Target, a bacterial TNase-like domain-containing protein: MIVEQVRVNYTPDGDTLKVWRTTGNGVEEARIRLAFIDAPELSNPDCYAYAVSARAYLRRLLALNETVEARIHGVDAYGRLIAEVISLRSYAHCGLRLVEGGYAALWQCPQSRGEYYAAQDIAQRKRRGIWKTDGPWQAPWRYR

Starting binder, a nanobody (VHH): EVQLVESGGGLVQAGGSLRLSCVASGITLRGRVLAWYRQPPGNERDWVATIDGDSTYYADSVKGRFTVSRDNAKNTLYLQMNSLEPEDTATYYCWDLIYSIWGQGTLVTVSS

Computed backbone of the complex, before any changes:
């Protein structure tokens, strides 16, 4: 796991960021896919309202041009950084906040990361967001 | 200014007990999702426990030995640690899940 500071450029959906990353070659754009979670897809009409809500919530957690801490676990087949993101302004843990609020489900989360499972249980017990009614928004990976 | 200040750490023998405290200022702990994390020497911070109202959650490694609680009147989060093992040696931090404030931590050393 590598820890870097990056600057928020754009949040296109509820589990993706575009960021400015400083490398040996200067500043370049990178995409971050939030680790261990999966938000409903904007492209799925059945999930659209949930997807918009997840994006809006992530946008409230992160200000444009804000510096964040990225805890990078790897790179996926599409070249995205698989990372956890923590605001250095508010100290919000974006992935945990999305899950606890019912904006995203866990996906490929290691069992050793019990805080994510605790956050999802809280959201489910309180029937938040995607847990209020049953539907495909609870398991976005199955419908893409 | 929001601050979380941990205390109660120290040296204890294996099998012993300690109670950690985390006093908050600048925020009210009532209604918040709060957690304890620990950082063993030379390792990353690991999640220990979470509390949300009356609901509590524990890492597998501490279940049955540790108890998280809060006293809203004192604005304080607690971690009762029993049956301590050398593997519990770490700096312990309290943390607000929603607003992600870390304190300075309190060192717990468990000797065999």
């Amino acid at each position: 796991m590598i820890v870097e500071q990056v600057r928020v450029n754009y949040t296109p959906d509820g589990d993706t960021l575009k960021v400015w990353r400083t490398t040996g070659n200067g500043v370049e754009e990178a995409r971050i896919r939030l680790a261990f979670i999966d938000a409903p897809e904007l492209s799925n009409p059945d999930c659209y309202a949930y997807a918009v809500s997840a994006r809006a919530y992530l946008r409230r957690l992160l200000a444009l041009n804000e510096t964040v801490e990225a805890r990078i676990h790897g790179v996926d087949a599409y070249g995205r950084l698989i990372a956890e993101v923590i605001s250095l302004r508010s100290y919000a843990h974006c992935g945990l906040r999305l899950v606890e609020g019912g904006y995203a489900a866990l996906w490929q989360c290691p069992q050793s990361r019990g805080e994510y499972y605790a956050a999802q249980d809280i959201a489910q017990r309180k029937r938040r967001g995607i847990w209020k009614t049953d539907g495909p928004w609870q398991a976005p990976w199955r419908y893409r | 200014e929001v601050q979380l200040v941990e205390s109660g750490g120290g040296l204890v023998q294996a099998g012993g007990s300690l109670r950690l405290s985390c006093v908050a200022s600048g925020i009210t702990l009532r209604g918040r999702v709060l957690a304890w994390y620990r950082q063993p020497p030379g390792n990353e911070r690991d999640w220990v426990a979470t509390i949300d109202g009356d609901s509590t959650y524990y890492a597998d490694s501490v279940k049955g030995r540790f108890t998280v609680s809060r006293d809203n009147a004192k604005n304080t989060l607690y971690l009762q640690m029993n049956s301590l093992e050398p593997e519990d040696t770490a700096t312990y931090y309290c943390w607000d899940l929603i607003y992600s404030i870390w304190g300075q931590g309190t060192l717990v050393t468990v000797s065999s």

The site is largely helical. One part runs from Gly114 to Lys126 of the target, where nonpolar Ala118 and Ile122 lie among charged Glu115, Asp121, Arg125 and Lys126. The nanobody meets it with CDR1, CDR2 and framework Trp47. The other part, met by CDR3, comprises the target loop around Tyr91 and the helical residues Leu96, Arg97 and Glu100. Numbering is sequential along each chain and follows no antibody scheme.

All structures and effects on binding described here are computed, not measured. Each mutant is made from and compared with the reference, the best design so far, which is initially the starting nanobody.

Tyr57Ala, in CDR2, is predicted to impair binding severely. In the reference, Tyr57 lies against Ala118, Asp121 and Ile122 of the target and hydrogen-bonds to Asp121 and Arg125. Alanine has neither the ring to cover the nonpolar patch nor the hydroxyl to reach its charged edge. That loss is the likely cause, although the mutant cannot be placed reliably on the target.

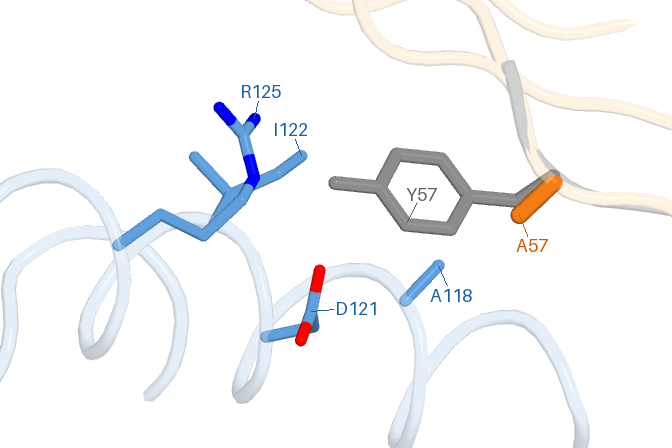
Tyr57Ala laid onto the reference pose, with the old side chain in gray, the new one in orange and target Ala118, Asp121, Ile122 and Arg125 in blue. Only one of the repeated predictions is pictured each time, with dashes for its possible hydrogen bonds; the description keeps to bonds found in a majority of the models.

Tyr57Val/Ser100Tyr is also predicted to impair binding greatly. Valine keeps position 57 hydrophobic, but its short side chain makes no hydrogen bonds. In CDR3, a bulky ring replaces Ser100, which touches target Tyr91 and Ala92 and hydrogen-bonds to the Tyr91 backbone. No dependable complex emerges, and the effect of Ser100Tyr cannot be separated from that of losing Tyr57.

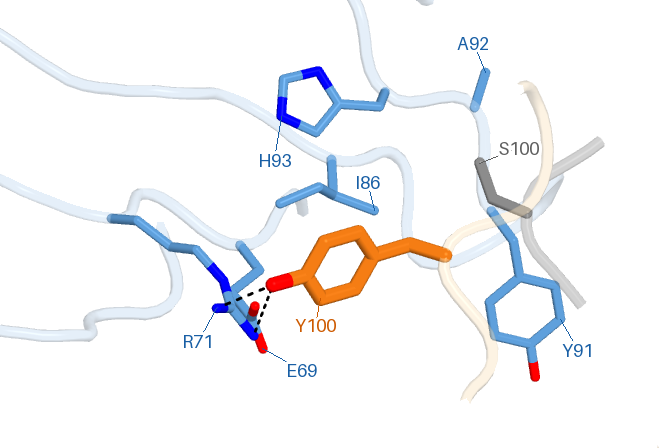
Ser100Tyr beside target Ile86, Tyr91, Ala92 and His93.

The CDR2 pair Ser55Thr/Tyr57Val is predicted to impair binding by a wide margin. Ser55 hydrogen-bonds to target Arg125, and threonine retains a hydroxyl that could do the same. Suspicion therefore falls mainly on the less conservative Tyr57Val, though the mutant's position is too uncertain to show new contacts.

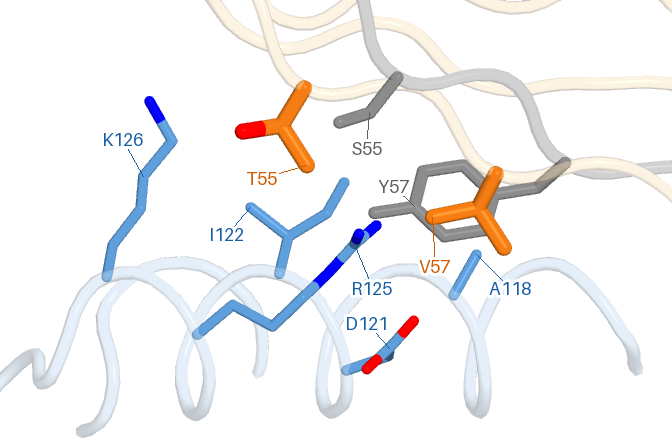
Ser55Thr/Tyr57Val with target Ala118, Asp121, Ile122, Arg125 and Lys126.

Tyr57Leu/Trp95Leu is predicted to impair binding sharply. Besides Tyr57, it removes the CDR3 indole that rests on target His93 and Leu96. Leucine preserves nonpolar character at both positions but offers no flat face or polar group. The complex is poorly defined, and hydrophobicity alone appears insufficient at one or both positions.

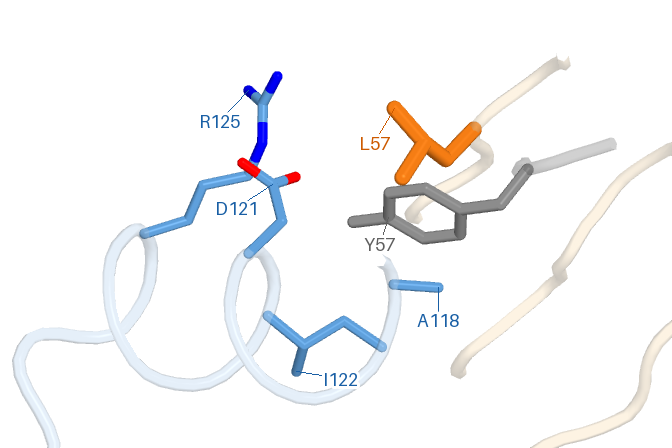
Tyr57Leu facing target Ala118, Asp121, Ile122 and Arg125.

In CDR1, the single change Val33Phe is predicted to impair binding strongly. Val33 makes a compact nonpolar contact with target Ile122. The larger ring may be hard to accommodate among its present neighbours, but there is no trustworthy model of the mutant complex in which to check this.

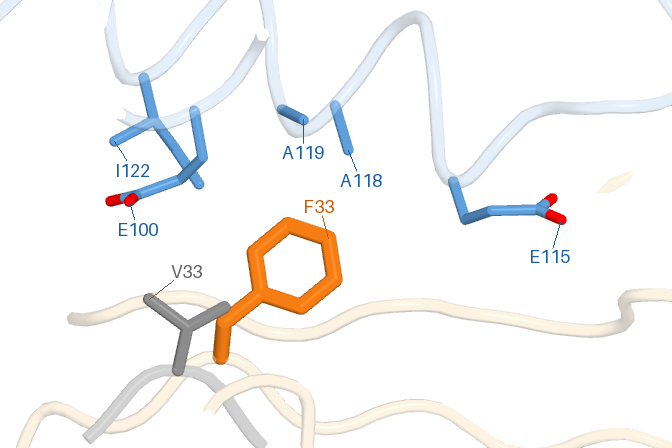
Val33Phe among target Glu100, Glu115, Ala118, Ala119 and Ile122.

Thr50Ile, in CDR2, is likewise predicted to impair binding severely. Thr50 only grazes target Ala118 and Ile122, and a larger hydrophobic residue might seem suited to that surface. Yet the mutant finds no convincing placement. Added bulk or loss of the hydroxyl could be responsible; the light original contacts do not explain so large an effect.

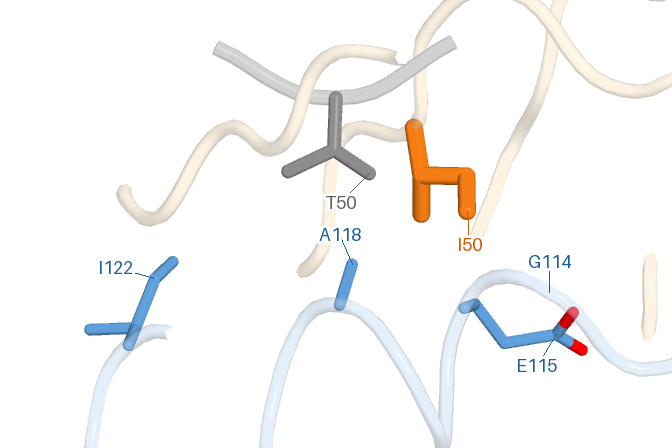
Thr50Ile near target Gly114, Glu115, Ala118 and Ile122.

Gly53Glu/Ser55Arg, in CDR2, is predicted to improve binding and becomes the reference. Arg55 trades the serine's hydrogen bond to target Arg125 for a salt bridge with Asp121, and lies against Arg125 despite their like charges. Glu53 has no lasting contact with the target. Nearby, binder Asp54 gains salt bridges to Arg125 and Lys126, while binder Asp52 loses its bridge to Lys126. Better charge pairing along the helix plausibly accounts for the gain, though neither change is tested alone.

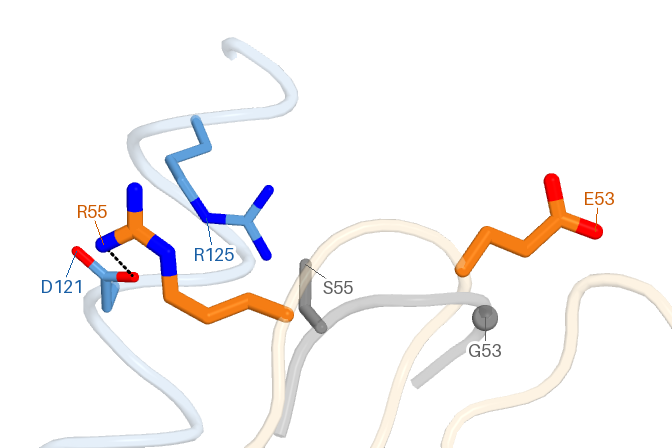
Gly53Glu/Ser55Arg with target Asp121 and Arg125.

Asp54Asn/Arg55Lys/Tyr57Arg is predicted to impair binding greatly. It neutralizes the carboxylate paired with target Arg125 and Lys126, shortens the side chain paired with Asp121, and replaces the ring over Ile122 with a cation. The bound arrangement is uncertain, but a more positive CDR2 lacking Tyr57 is probably a poor match for this basic end of the helix.

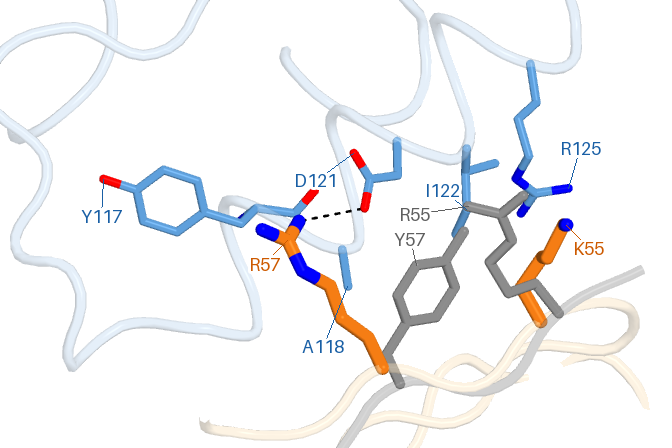
Arg55Lys and Tyr57Arg alongside target Tyr117, Ala118, Asp121, Ile122 and Arg125.

Together, Val33Phe/Ser100Asn are predicted to impair binding strongly. Phe33 keeps the valine's contacts with target Glu100 and Ile122 and adds Ala118 and Ala119. Asn100 stays against target Tyr91, loses Ala92, and makes a hydrogen bond to the Tyr91 backbone that serine lacks in this reference. However, binder Asp52 and Asp54 lose their salt bridges to Arg125, and Arg55 loses its bridge to Asp121. The ring may thus gain its contacts at the expense of CDR2.

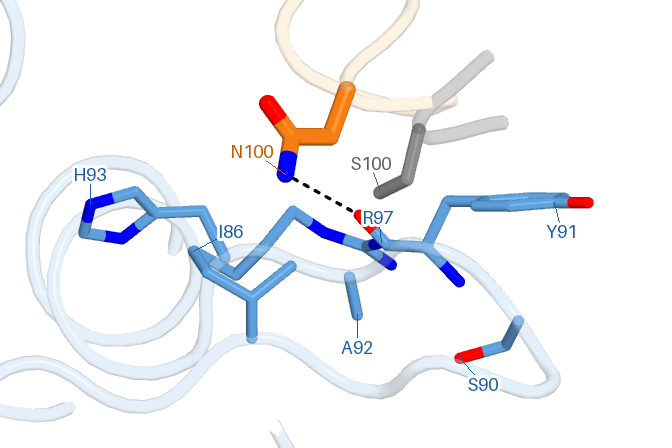
Ser100Asn with target Ser90, Tyr91, Ala92, His93 and Arg97.

Val33Phe/Asp52Tyr is predicted to improve binding, and both changes are carried forward. Phe33 adds target Ala119 to the valine's contacts. Tyr52 gives up the aspartate's salt bridge with Arg125, but lies along Ile122 and Lys126 and hydrogen-bonds to Arg128. Binder Glu53 now pairs with Lys126, and framework Glu44 touches target Met1, whereas Asp54 loses its salt bridges and Tyr57 its hydrogen bond to Arg125. Since both earlier Phe33 mutants fare badly, Tyr52 may either allow an arrangement that suits the phenylalanine or outweigh its cost.

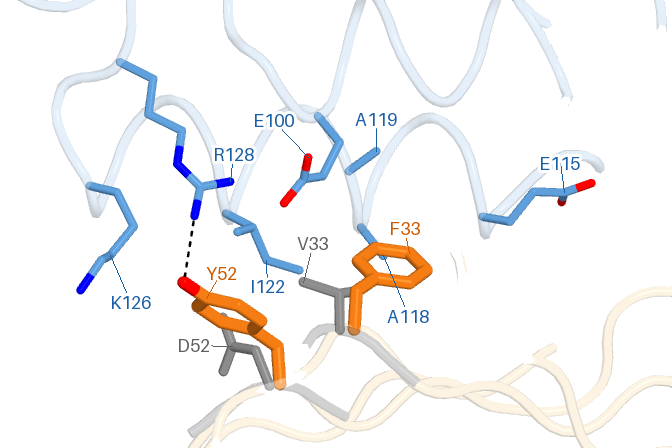
Val33Phe/Asp52Tyr with target Glu100, Ala119, Ile122, Lys126 and Arg128.

The CDR3 change Ile98Arg is predicted to improve binding and is retained. The backbone hydrogen bond from position 98 to target Arg97 persists, but the isoleucine's packing against Arg97 gives way to a close approach of positive charges. Phe33 also loses touch with target Glu100. These contacts do not explain the gain, although they suggest that the isoleucine side chain is dispensable.

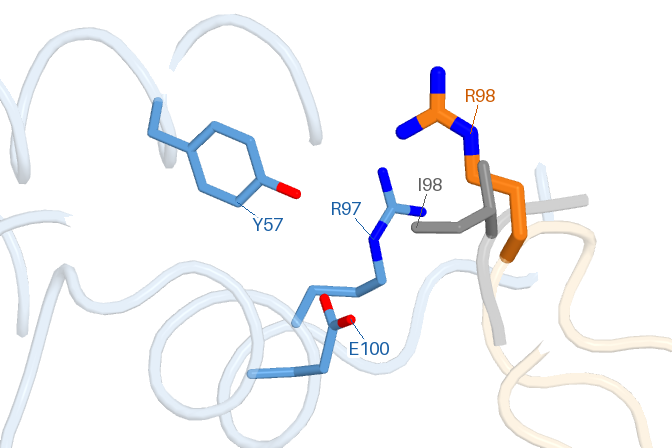
Ile98Arg with the target's Tyr57, Arg97 and Glu100.

Trp95His/Leu97Glu, also in CDR3, is predicted to impair binding severely. Both original residues rest on target Leu96, and Leu97 also meets Arg97 and Glu100. Histidine offers less nonpolar surface, while glutamate would bring a negative charge beside Leu96 and Glu100. Either could outweigh any attraction to Arg97, but the mutant yields no reliable binding geometry.

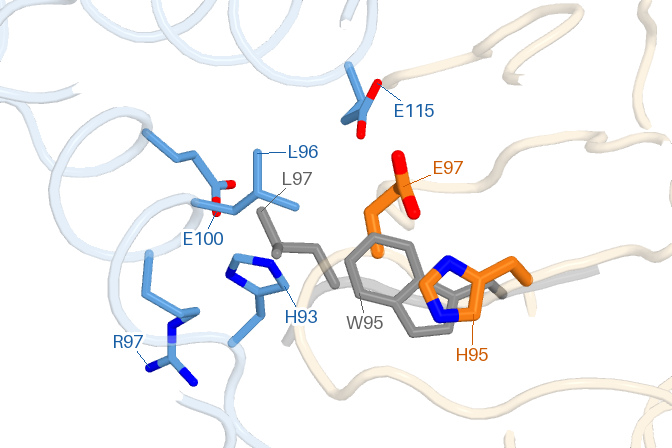
Trp95His/Leu97Glu opposite target His93, Leu96, Arg97, Glu100 and Glu115.

Gly31Asp/Tyr99Thr/Ser100Asn is predicted to improve binding, making it the new reference. Position 31, in CDR1, has no persistent target contact before or after. Tyr99 brushes target Ser90 and Tyr91, and Thr99 only Tyr91. Asn100 preserves the serine's contact with Tyr91 and the hydrogen bond to its backbone. Binder Arg98 no longer holds its charge close to target Arg97, which may relieve repulsion, but no single change can be credited.

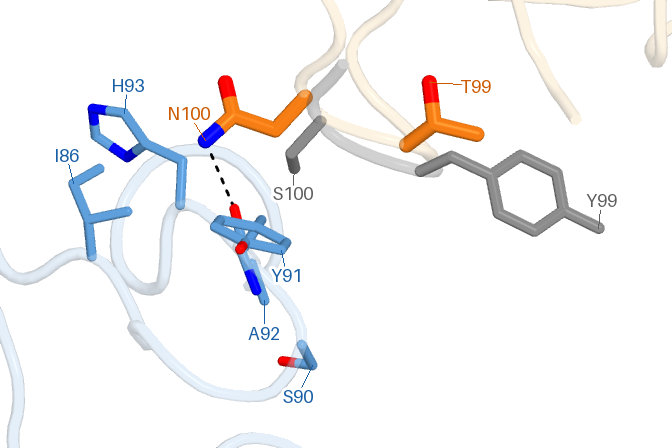
Tyr99Thr and Ser100Asn beside target Ile86, Ser90, Tyr91, Ala92 and His93.

Arg55Lys/Asn100Arg is predicted to impair binding sharply. Lysine keeps a positive charge at the position next to target Arg125 but lacks the flat guanidinium group that can stack against another arginine. At position 100, arginine may be too long to reproduce the hydrogen bond to the Tyr91 backbone. Both explanations are tentative because the mutant has no well-defined place on the target.

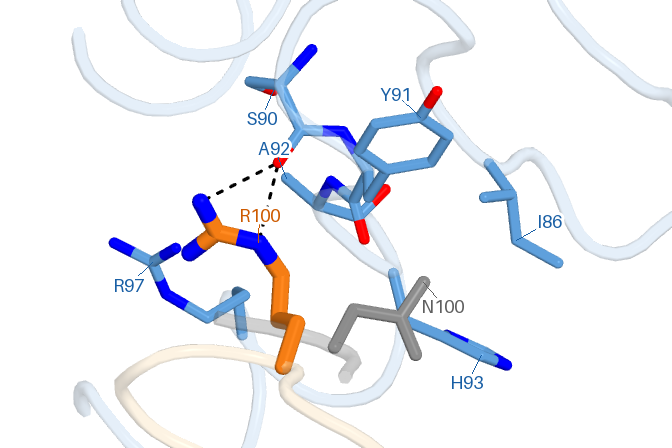
Asn100Arg near target Ser90, Tyr91, Ala92, His93 and Arg97.

Arg55Tyr is predicted to improve binding and is kept. In the reference, Arg55 no longer bridges to target Asp121 but still lies against the like-charged Arg125. Tyrosine maintains that contact with a neutral aromatic side chain, which probably preserves the packing while removing the repulsion.

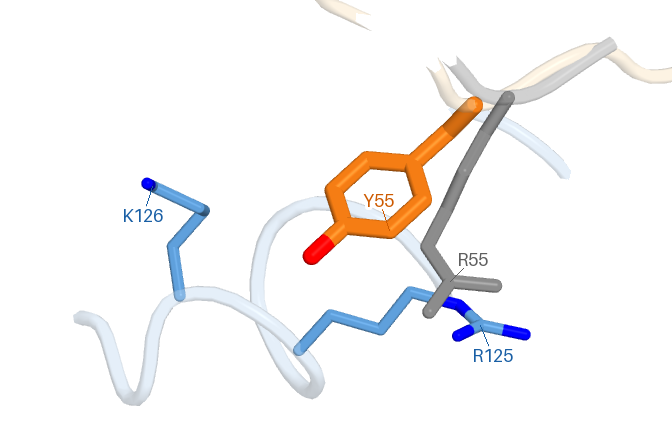
Arg55Tyr with target Arg125 and Lys126.

This mutant is the best design overall. Relative to the starting nanobody it carries Gly31Asp/Val33Phe/Asp52Tyr/Gly53Glu/Ser55Tyr/Ile98Arg/Tyr99Thr/Ser100Asn, which together are predicted to improve binding greatly, and its interface is modelled with confidence.

Final binder: EVQLVESGGGLVQAGGSLRLSCVASGITLRDRFLAWYRQPPGNERDWVATIYEDYTYYADSVKGRFTVSRDNAKNTLYLQMNSLEPEDTATYYCWDLRTNIWGQGTLVTVSS

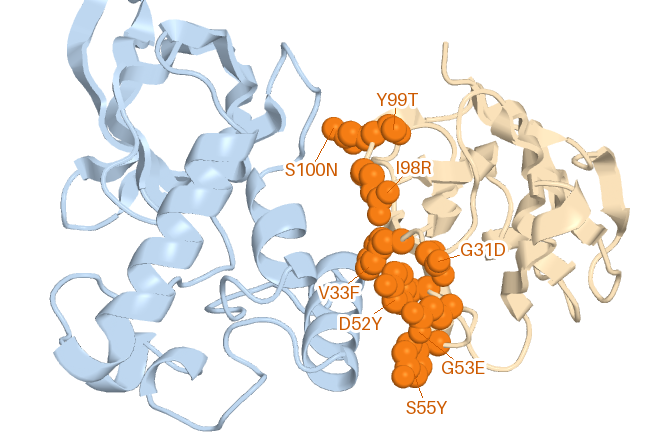
The whole final complex, with the target in pale blue, the binder in pale orange and side chains that differ from the start as orange spheres.

Against this target, the predictions favor aromatic side chains gathered around the helix that bears Ile122. Binder Tyr57 covers Ala118 and Ile122 while hydrogen-bonding to Asp121, and every mutant lacking it is predicted to bind far more weakly. Phe33 covers Ala118, Ala119 and Ile122, but is favored only in the company of Tyr52, which extends to Lys126 and Arg128. At the basic end of the helix, neutral Tyr55 is preferred to arginine against Arg125, and acidic Glu53 pairs with Lys126. At the other end, framework Trp47 meets Gly114 and Glu115, and Tyr37 hydrogen-bonds to Glu115.

In CDR3, the predictions favor large hydrophobic residues, Trp95 and Leu97, over target Leu96. Position 98 holds target Arg97 through its backbone and does better as arginine than as isoleucine, while a small polar residue at position 100, serine or asparagine, reaches the Tyr91 backbone. They argue against replacing Tyr57, enlarging Thr50 to isoleucine, or introducing Phe33 while Asp52 remains. On the evidence of combined changes only, they also disfavor polar replacements at positions 95 and 97, lysine at 55, and bulky residues at 100.